The target was Asp-hemolysin from leotiomyceta.

Target sequence: MASVQAYAQWVTVHLINSMSSETLSIQNASLSWGKWYKDGDKDAEITSEDVQQKTAPPGGSVNVNSCGRSDASSGTTGGFDLYDGNTKIGRVHWDCPWGSKTNDFDVGERNKNYWVEIGTWNKYGGAIGTVDVEVGRKR

Starting minibinder sequence: DEERVREALDLLRMMAEFHREELGVTDPEELRQRIFNDVKYQGHHDDFAGFSDDEIMDLIRIVV

All structures and binding outcomes described here were computed predictions, and none was measured in an experiment.

## Variant 1: D38Q + Y41F

After D38Q + Y41F, the binder was predicted to bind far more loosely than the starting design, which remained the template. Binder Asp38, in helix 2, had rested against target Ala72 and Ser73 and hydrogen-bonded to both the backbone and side chain of Ser73. Tyr41, in the following loop, had only grazed target Trp33. The variant could not be placed reliably on the target. Disruption of the Ser73 bonds was a plausible cause, although the mutations were not separated.

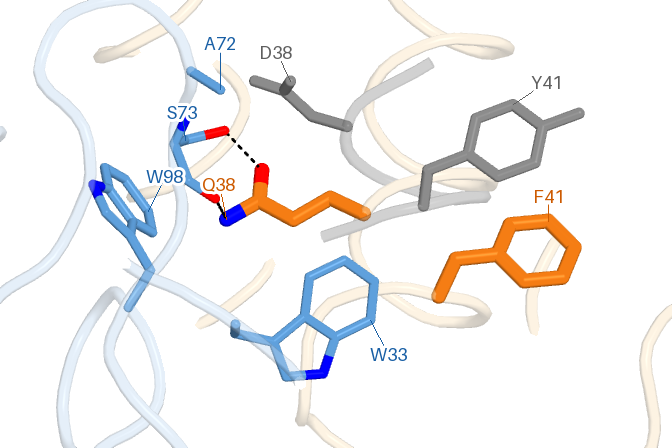
D38Q + Y41F near target Trp33, Ala72, Ser73 and Trp98, with old side chains in gray, new ones in orange and target residues in blue. These views use one predicted model apiece and draw its polar contacts as dashes; the text follows the consensus of the predictions, so the two can differ.

## Variant 2: F18Y + R34K

With F18Y + R34K, predicted recognition of the target continued essentially unaltered, and the template was retained. In helix 1, Phe18 had contacted target Ala6, Ala72, Ser73 and Trp98. Tyr18 kept Trp98, exchanged the others for Gln5 and hydrogen-bonded to the backbone of target Ser70, perhaps offsetting the lost packing. In helix 2, Lys34 gave up the marginal contact of Arg34 with target Asp71.

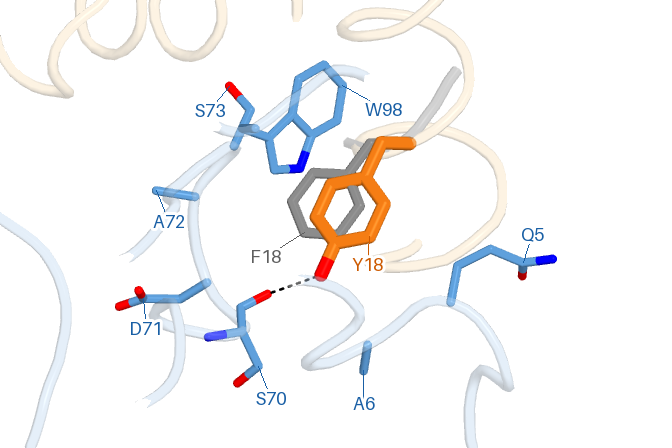
F18Y with target Gln5, Ala6, Ser70, Ala72, Ser73 and Trp98.

## Variant 3: M15I + L23V

The M15I + L23V variant's modelled affinity was higher than the template's, and it became the new template. Both positions lay in helix 1. Ile15 preserved the contact of Met15 with target Trp98 and added Ser73, while Val23, like Leu23, lay against target Asp71. Binder His44, already bonded to the Ser73 backbone, gained a hydrogen bond to its side chain. The compact, branched residues may have seated that loop more closely, but neither could be credited individually.

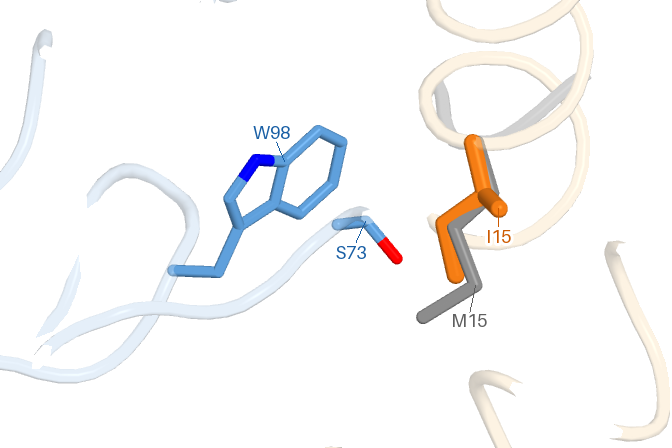
M15I beside target Ser73 and Trp98.

## Variant 4: I15Y + V23I

After I15Y + V23I, the binder was expected to bind much more weakly, and both mutations were discarded. No dependable binding geometry emerged to replace the contacts of Ile15 with target Ser73 and Trp98 or of Val23 with target Asp71. A tyrosine ring may have been too bulky at position 15, though a contribution from Ile23 was not excluded.

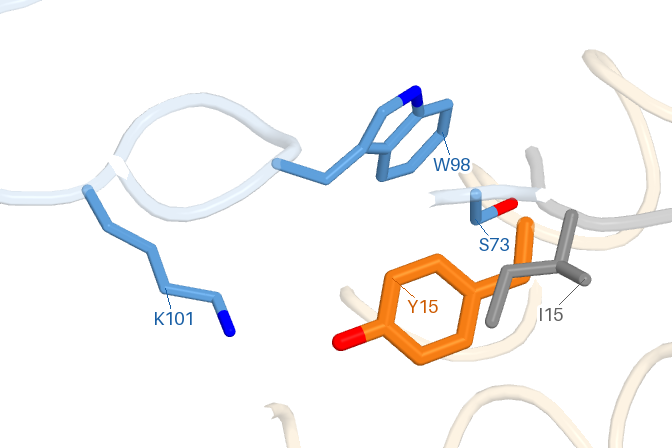
I15Y with target Ser73, Trp98 and Lys101.

## Variant 5: D38E

When D38E was made, predicted recognition deteriorated sharply, so Asp38 was kept. The model no longer settled on a bound arrangement. Glutamate retains the negative charge but extends it by one methylene group, suggesting that the hydrogen bonds to target Ser73 depended on the short reach of aspartate as well as its chemistry.

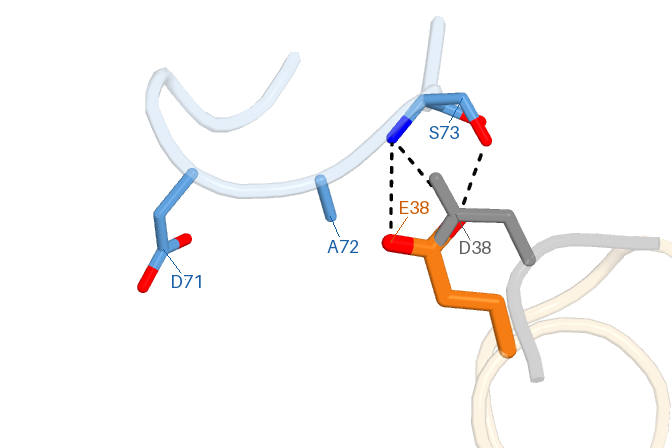
D38E beside target Asp71, Ala72 and Ser73.

## Variant 6: E7R + Q42E

The computed affinity of the E7R + Q42E variant exceeded that of the template, and both mutations were carried forward. Position 7, in helix 1, had no persistent target contact with either residue. In helix 3, Glu42 met target Ala72 and Ser74 just as Gln42 had. The contacts therefore did not explain the gain. The altered charges may have mattered, but their separate effects were unknown.

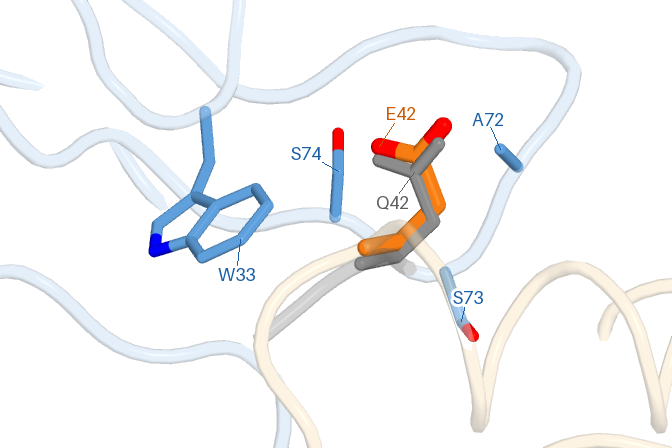
Q42E with target Trp33, Ala72, Ser73 and Ser74.

## Variant 7: R4E

After R4E, the binder was predicted to bind about as before, and the template stood. Neither Arg4 nor Glu4, near the start of helix 1, engaged the target consistently, which probably explained why a full charge reversal was tolerated.

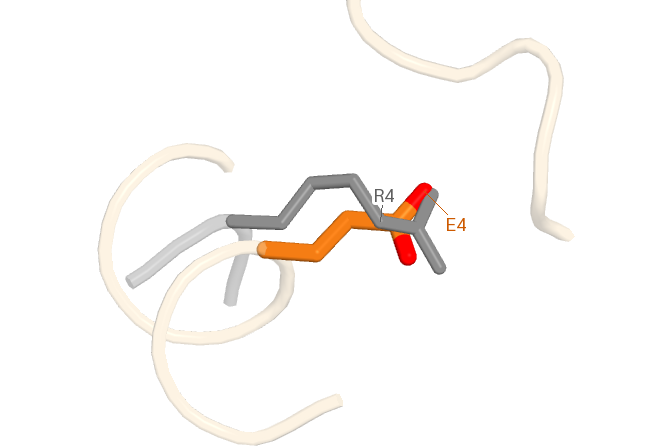
R4E, with no target residue close enough to be drawn.

## Variant 8: F18L

With F18L, modelled recognition fell steeply, and the mutation was rejected. Phe18 had bridged target Ala6, Ala72, Ser73 and Trp98, whereas the leucine variant had no well-defined position on the target. Since tyrosine had been tolerated in variant 2, the site appeared to need the broad, flat surface of an aromatic ring, which a smaller aliphatic group could not supply.

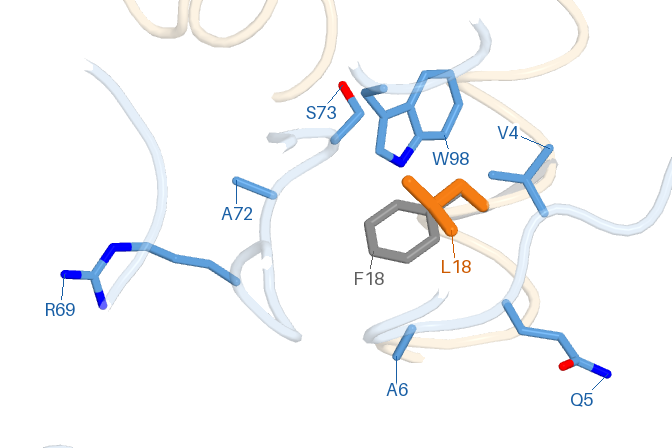
F18L laid onto the earlier design's pose, with target Ala6, Ala72, Ser73 and Trp98.

## Variant 9: G43Q

The G43Q variant's predicted affinity was lower than the template's, so glycine was retained. Gly43, in helix 3, had only brushed target Trp33. Gln43 contacted target Trp33 and Pro97 and hydrogen-bonded to the Gly75 backbone, while binder Glu42 also reached Trp33. These added contacts did not account for the decline. The new side chain may have carried a cost in crowding or backbone strain.

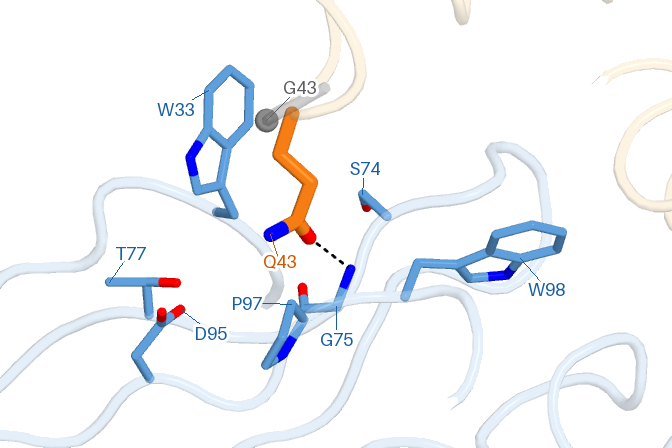
G43Q with target Trp33, Gly75 and Pro97.

## Variant 10: D38Y

After D38Y, the binder was expected to bind far more loosely, leaving the template unchanged. The predicted complex became unreliable. A large aromatic ring presumably could neither fit where Asp38 met target Ala72 and Ser73 nor reproduce its short-range hydrogen bonds.

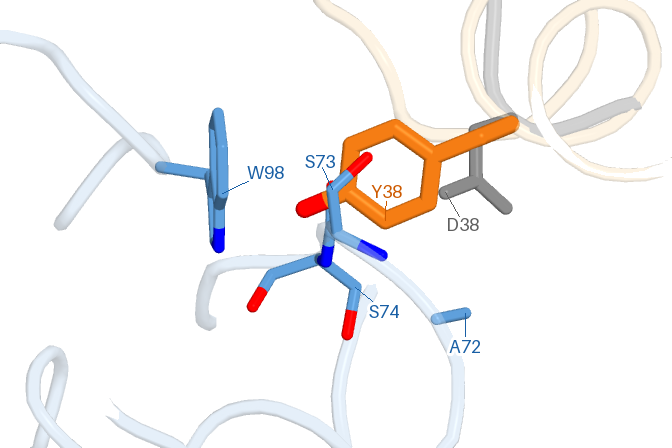
D38Y laid onto the earlier design's pose, with target Ala72, Ser73, Ser74 and Trp98.

## Variant 11: E17G

When E17G was introduced, computed recognition remained about the same, and the mutation was not adopted. Glu17, in helix 1, had made only glancing contact with target Met1, and Gly17 had no lasting partner. The side chain seemed dispensable, even when replaced by a residue that usually weakens helices.

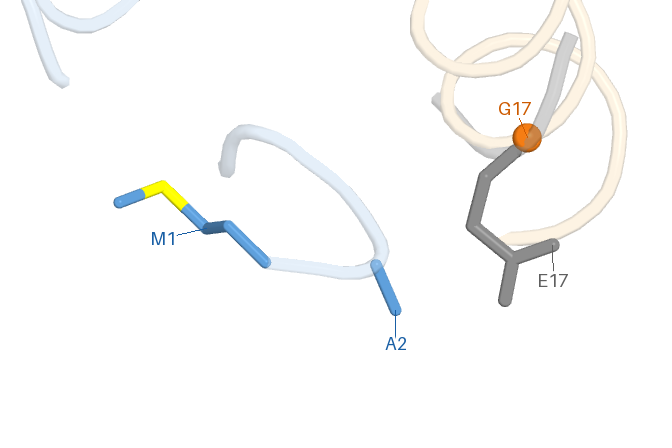
E17G near target Met1 and Ala2.

## Variant 12: D10E

The D10E variant's modelled affinity was similar to that of the template, which was kept. Neither acid at this helix 1 position held a stable contact with the target. The same lengthening that was so costly at Asp38 was apparently harmless where no interface bond had to be maintained.

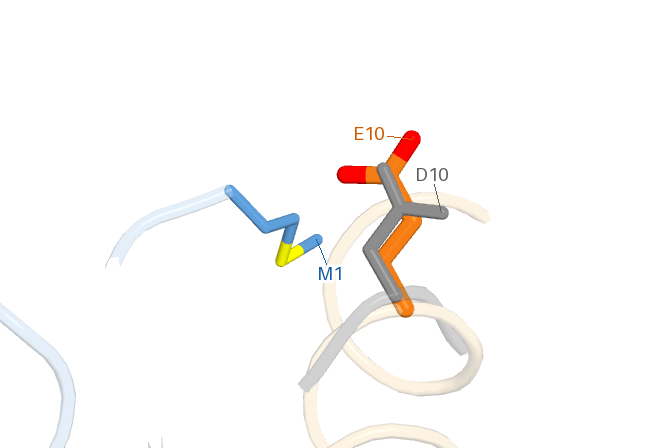
D10E near target Met1.

## Variant 13: L11K + D38I

After L11K + D38I, predicted binding was much weaker, and neither mutation was retained. Leu11, in helix 1, had lain against target Trp98, and Asp38 had bonded to target Ser73. The variant yielded no trustworthy complex. Lysine brought charge to a hydrophobic contact, while isoleucine has no side-chain hydrogen-bonding group. Given the earlier results at position 38, D38I could have sufficed, leaving the effect of Lys11 unresolved.

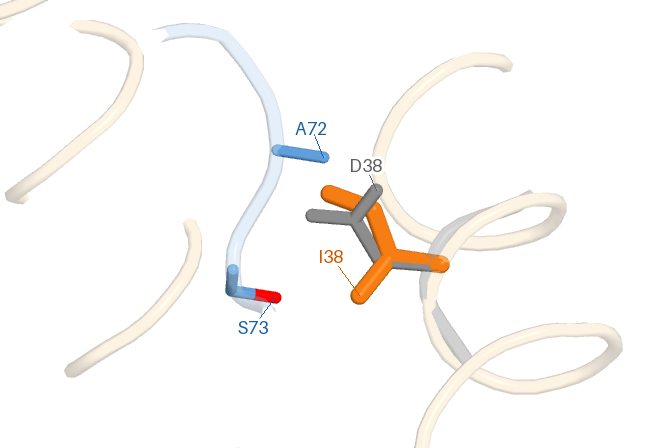
D38I laid onto the earlier design's pose, with target Ala72 and Ser73.

## Variant 14: I15L

With I15L, predicted recognition worsened greatly, so Ile15 stayed. Its contacts with target Ser73 and Trp98 gave way to an uncertain placement of the whole binder. Leucine has the same size as isoleucine but branches one carbon farther from the backbone. Because flexible, unbranched methionine had also supported a complex, the site seemed to discriminate by shape among hydrophobic residues.

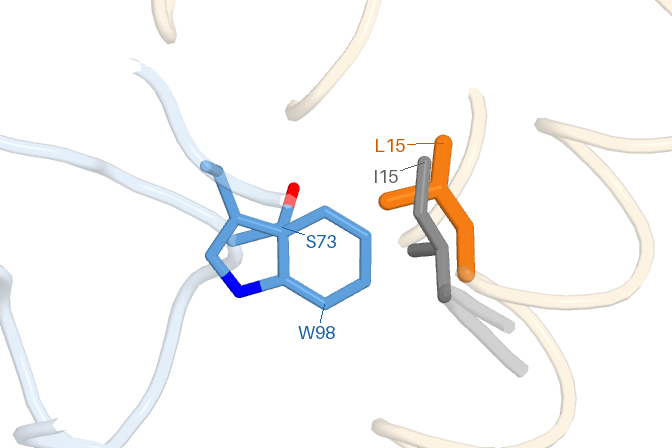
I15L beside target Ser73 and Trp98.

## Variant 15: E42V

The E42V variant's computed affinity was far below the template's, and Glu42 was preserved. Val42 still touched target Ala72 and Ser74, so the contacts did not explain the loss. A longer polar residue such as glutamate or glutamine may have suited this serine-rich loop better, and valine's weaker helix preference may also have disturbed helix 3.

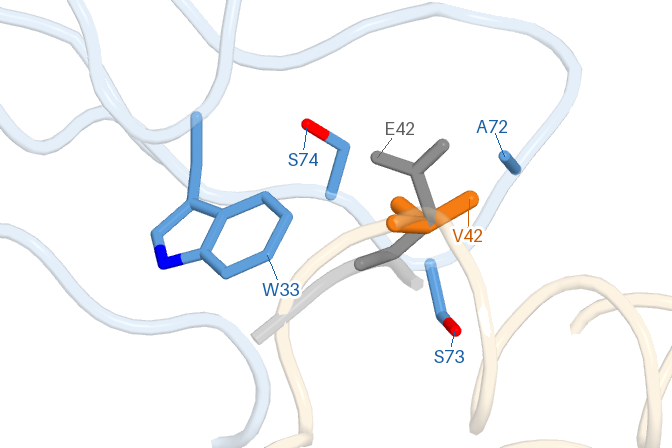
E42V with target Trp33, Ala72, Ser73 and Ser74.

## Variant 16: E17Q + E42A

After E17Q + E42A, the binder was predicted to bind more loosely, and the template was unchanged. Gln17 lost the faint contact with target Met1, while Ala42 kept target Ser74 but no longer reached Ala72. As E17G had been neutral, E42A was the likelier cause, though it was not tested alone. The decline was milder than with valine, possibly because alanine suits helices well.

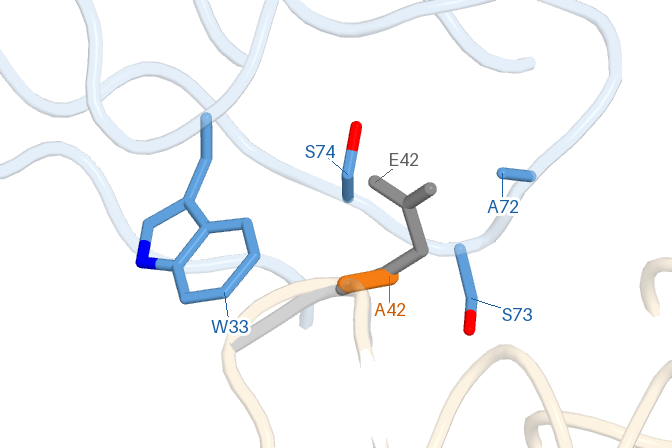
E42A with target Trp33, Ala72, Ser73 and Ser74.

## Variant 17: I15Y + Y41H

When I15Y + Y41H were combined, modelled recognition deteriorated severely, and the pair was dropped. Ile15 had contacted target Ser73 and Trp98, and Tyr41 had skimmed target Trp33, but no convincing bound structure was found for the variant. Tyr15 was shared with variant 4 and was thus the main suspect, so little could be concluded about His41.

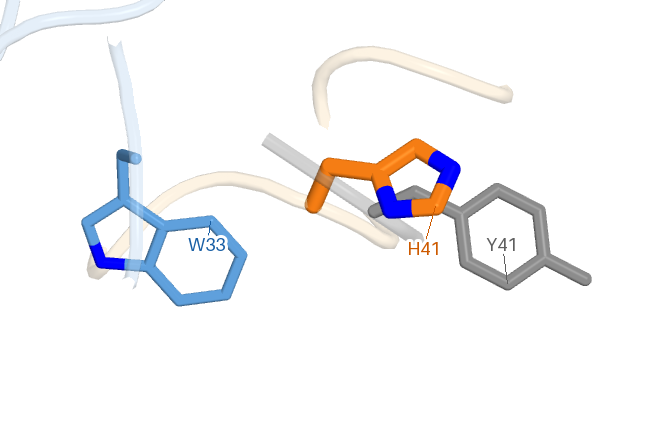
Y41H laid onto the earlier design's pose, with target Trp33.

## Variant 18: Y41L

The Y41L variant's predicted affinity was far higher than the template's, and the mutation was adopted. Where Tyr41 had scarcely reached target Trp33, Leu41 packed against both Trp33 and Ser74. Binder Glu42 moved from target Ala72 and Ser74 to Ser32, His44 gained contact with target Trp33, and Met14 regained contact with target Gly99. The smaller aliphatic side chain probably fitted beside the indole ring more readily, letting the neighboring residues settle against the target.

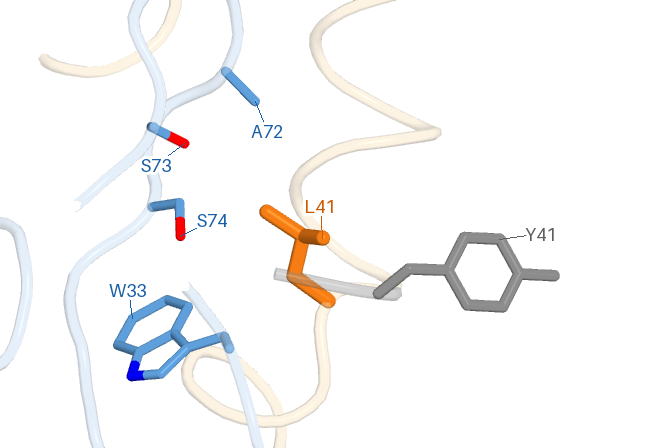
Y41L with target Trp33, Ala72, Ser73 and Ser74.

## Final design and target preferences

The best design overall was variant 18, carrying E7R + M15I + L23V + Y41L + Q42E. Its interface was modelled with confidence, and it was predicted to bind far better than the starting design.

Final sequence: DEERVRRALDLLRMIAEFHREEVGVTDPEELRQRIFNDVKLEGHHDDFAGFSDDEIMDLIRIVV

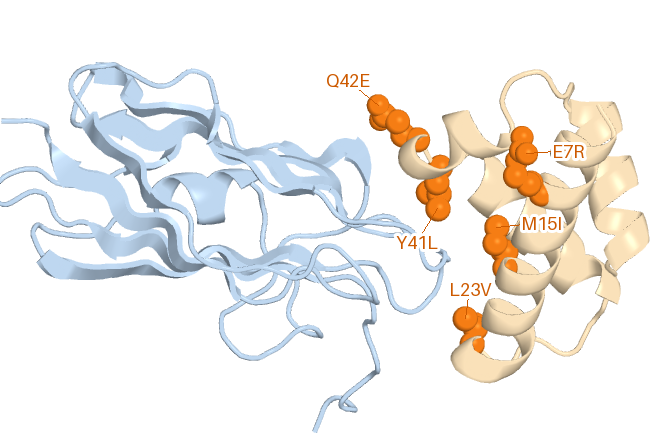
The whole final complex, with the target in pale blue, the binder in pale orange and side chains that differ from the start as orange spheres.

The predictions favored a hydrophobic helix face against target Trp98, formed by binder Leu11, Met14, Ile15 and Phe18. Position 18 appeared to require an aromatic ring. Position 15 did best with isoleucine, introduced together with Val23 beside target Asp71.

At target Ser73, the predictions favored precisely placed hydrogen bonds from binder Asp38 and His44, and every variant that replaced Asp38 fared far worse. Around target Trp33 and Ser74, they favored leucine at binder position 41, followed by a long polar residue at 42 and glycine at 43. Binder Asp47 formed a salt bridge with target Lys101 in both the starting and final models, although its importance was not tested.

The predictions argued against leucine at binder positions 15 and 18, valine at 42, glutamine at 43 and any replacement of Asp38. Tyrosine at 15 and alanine at 42 were also disfavored, though only in paired mutations. The peripheral positions 4, 10 and 17 tolerated change without predicted benefit. Overall, the models favored a close fit to the target's two tryptophans and the Ser73 loop over simply adding contacts.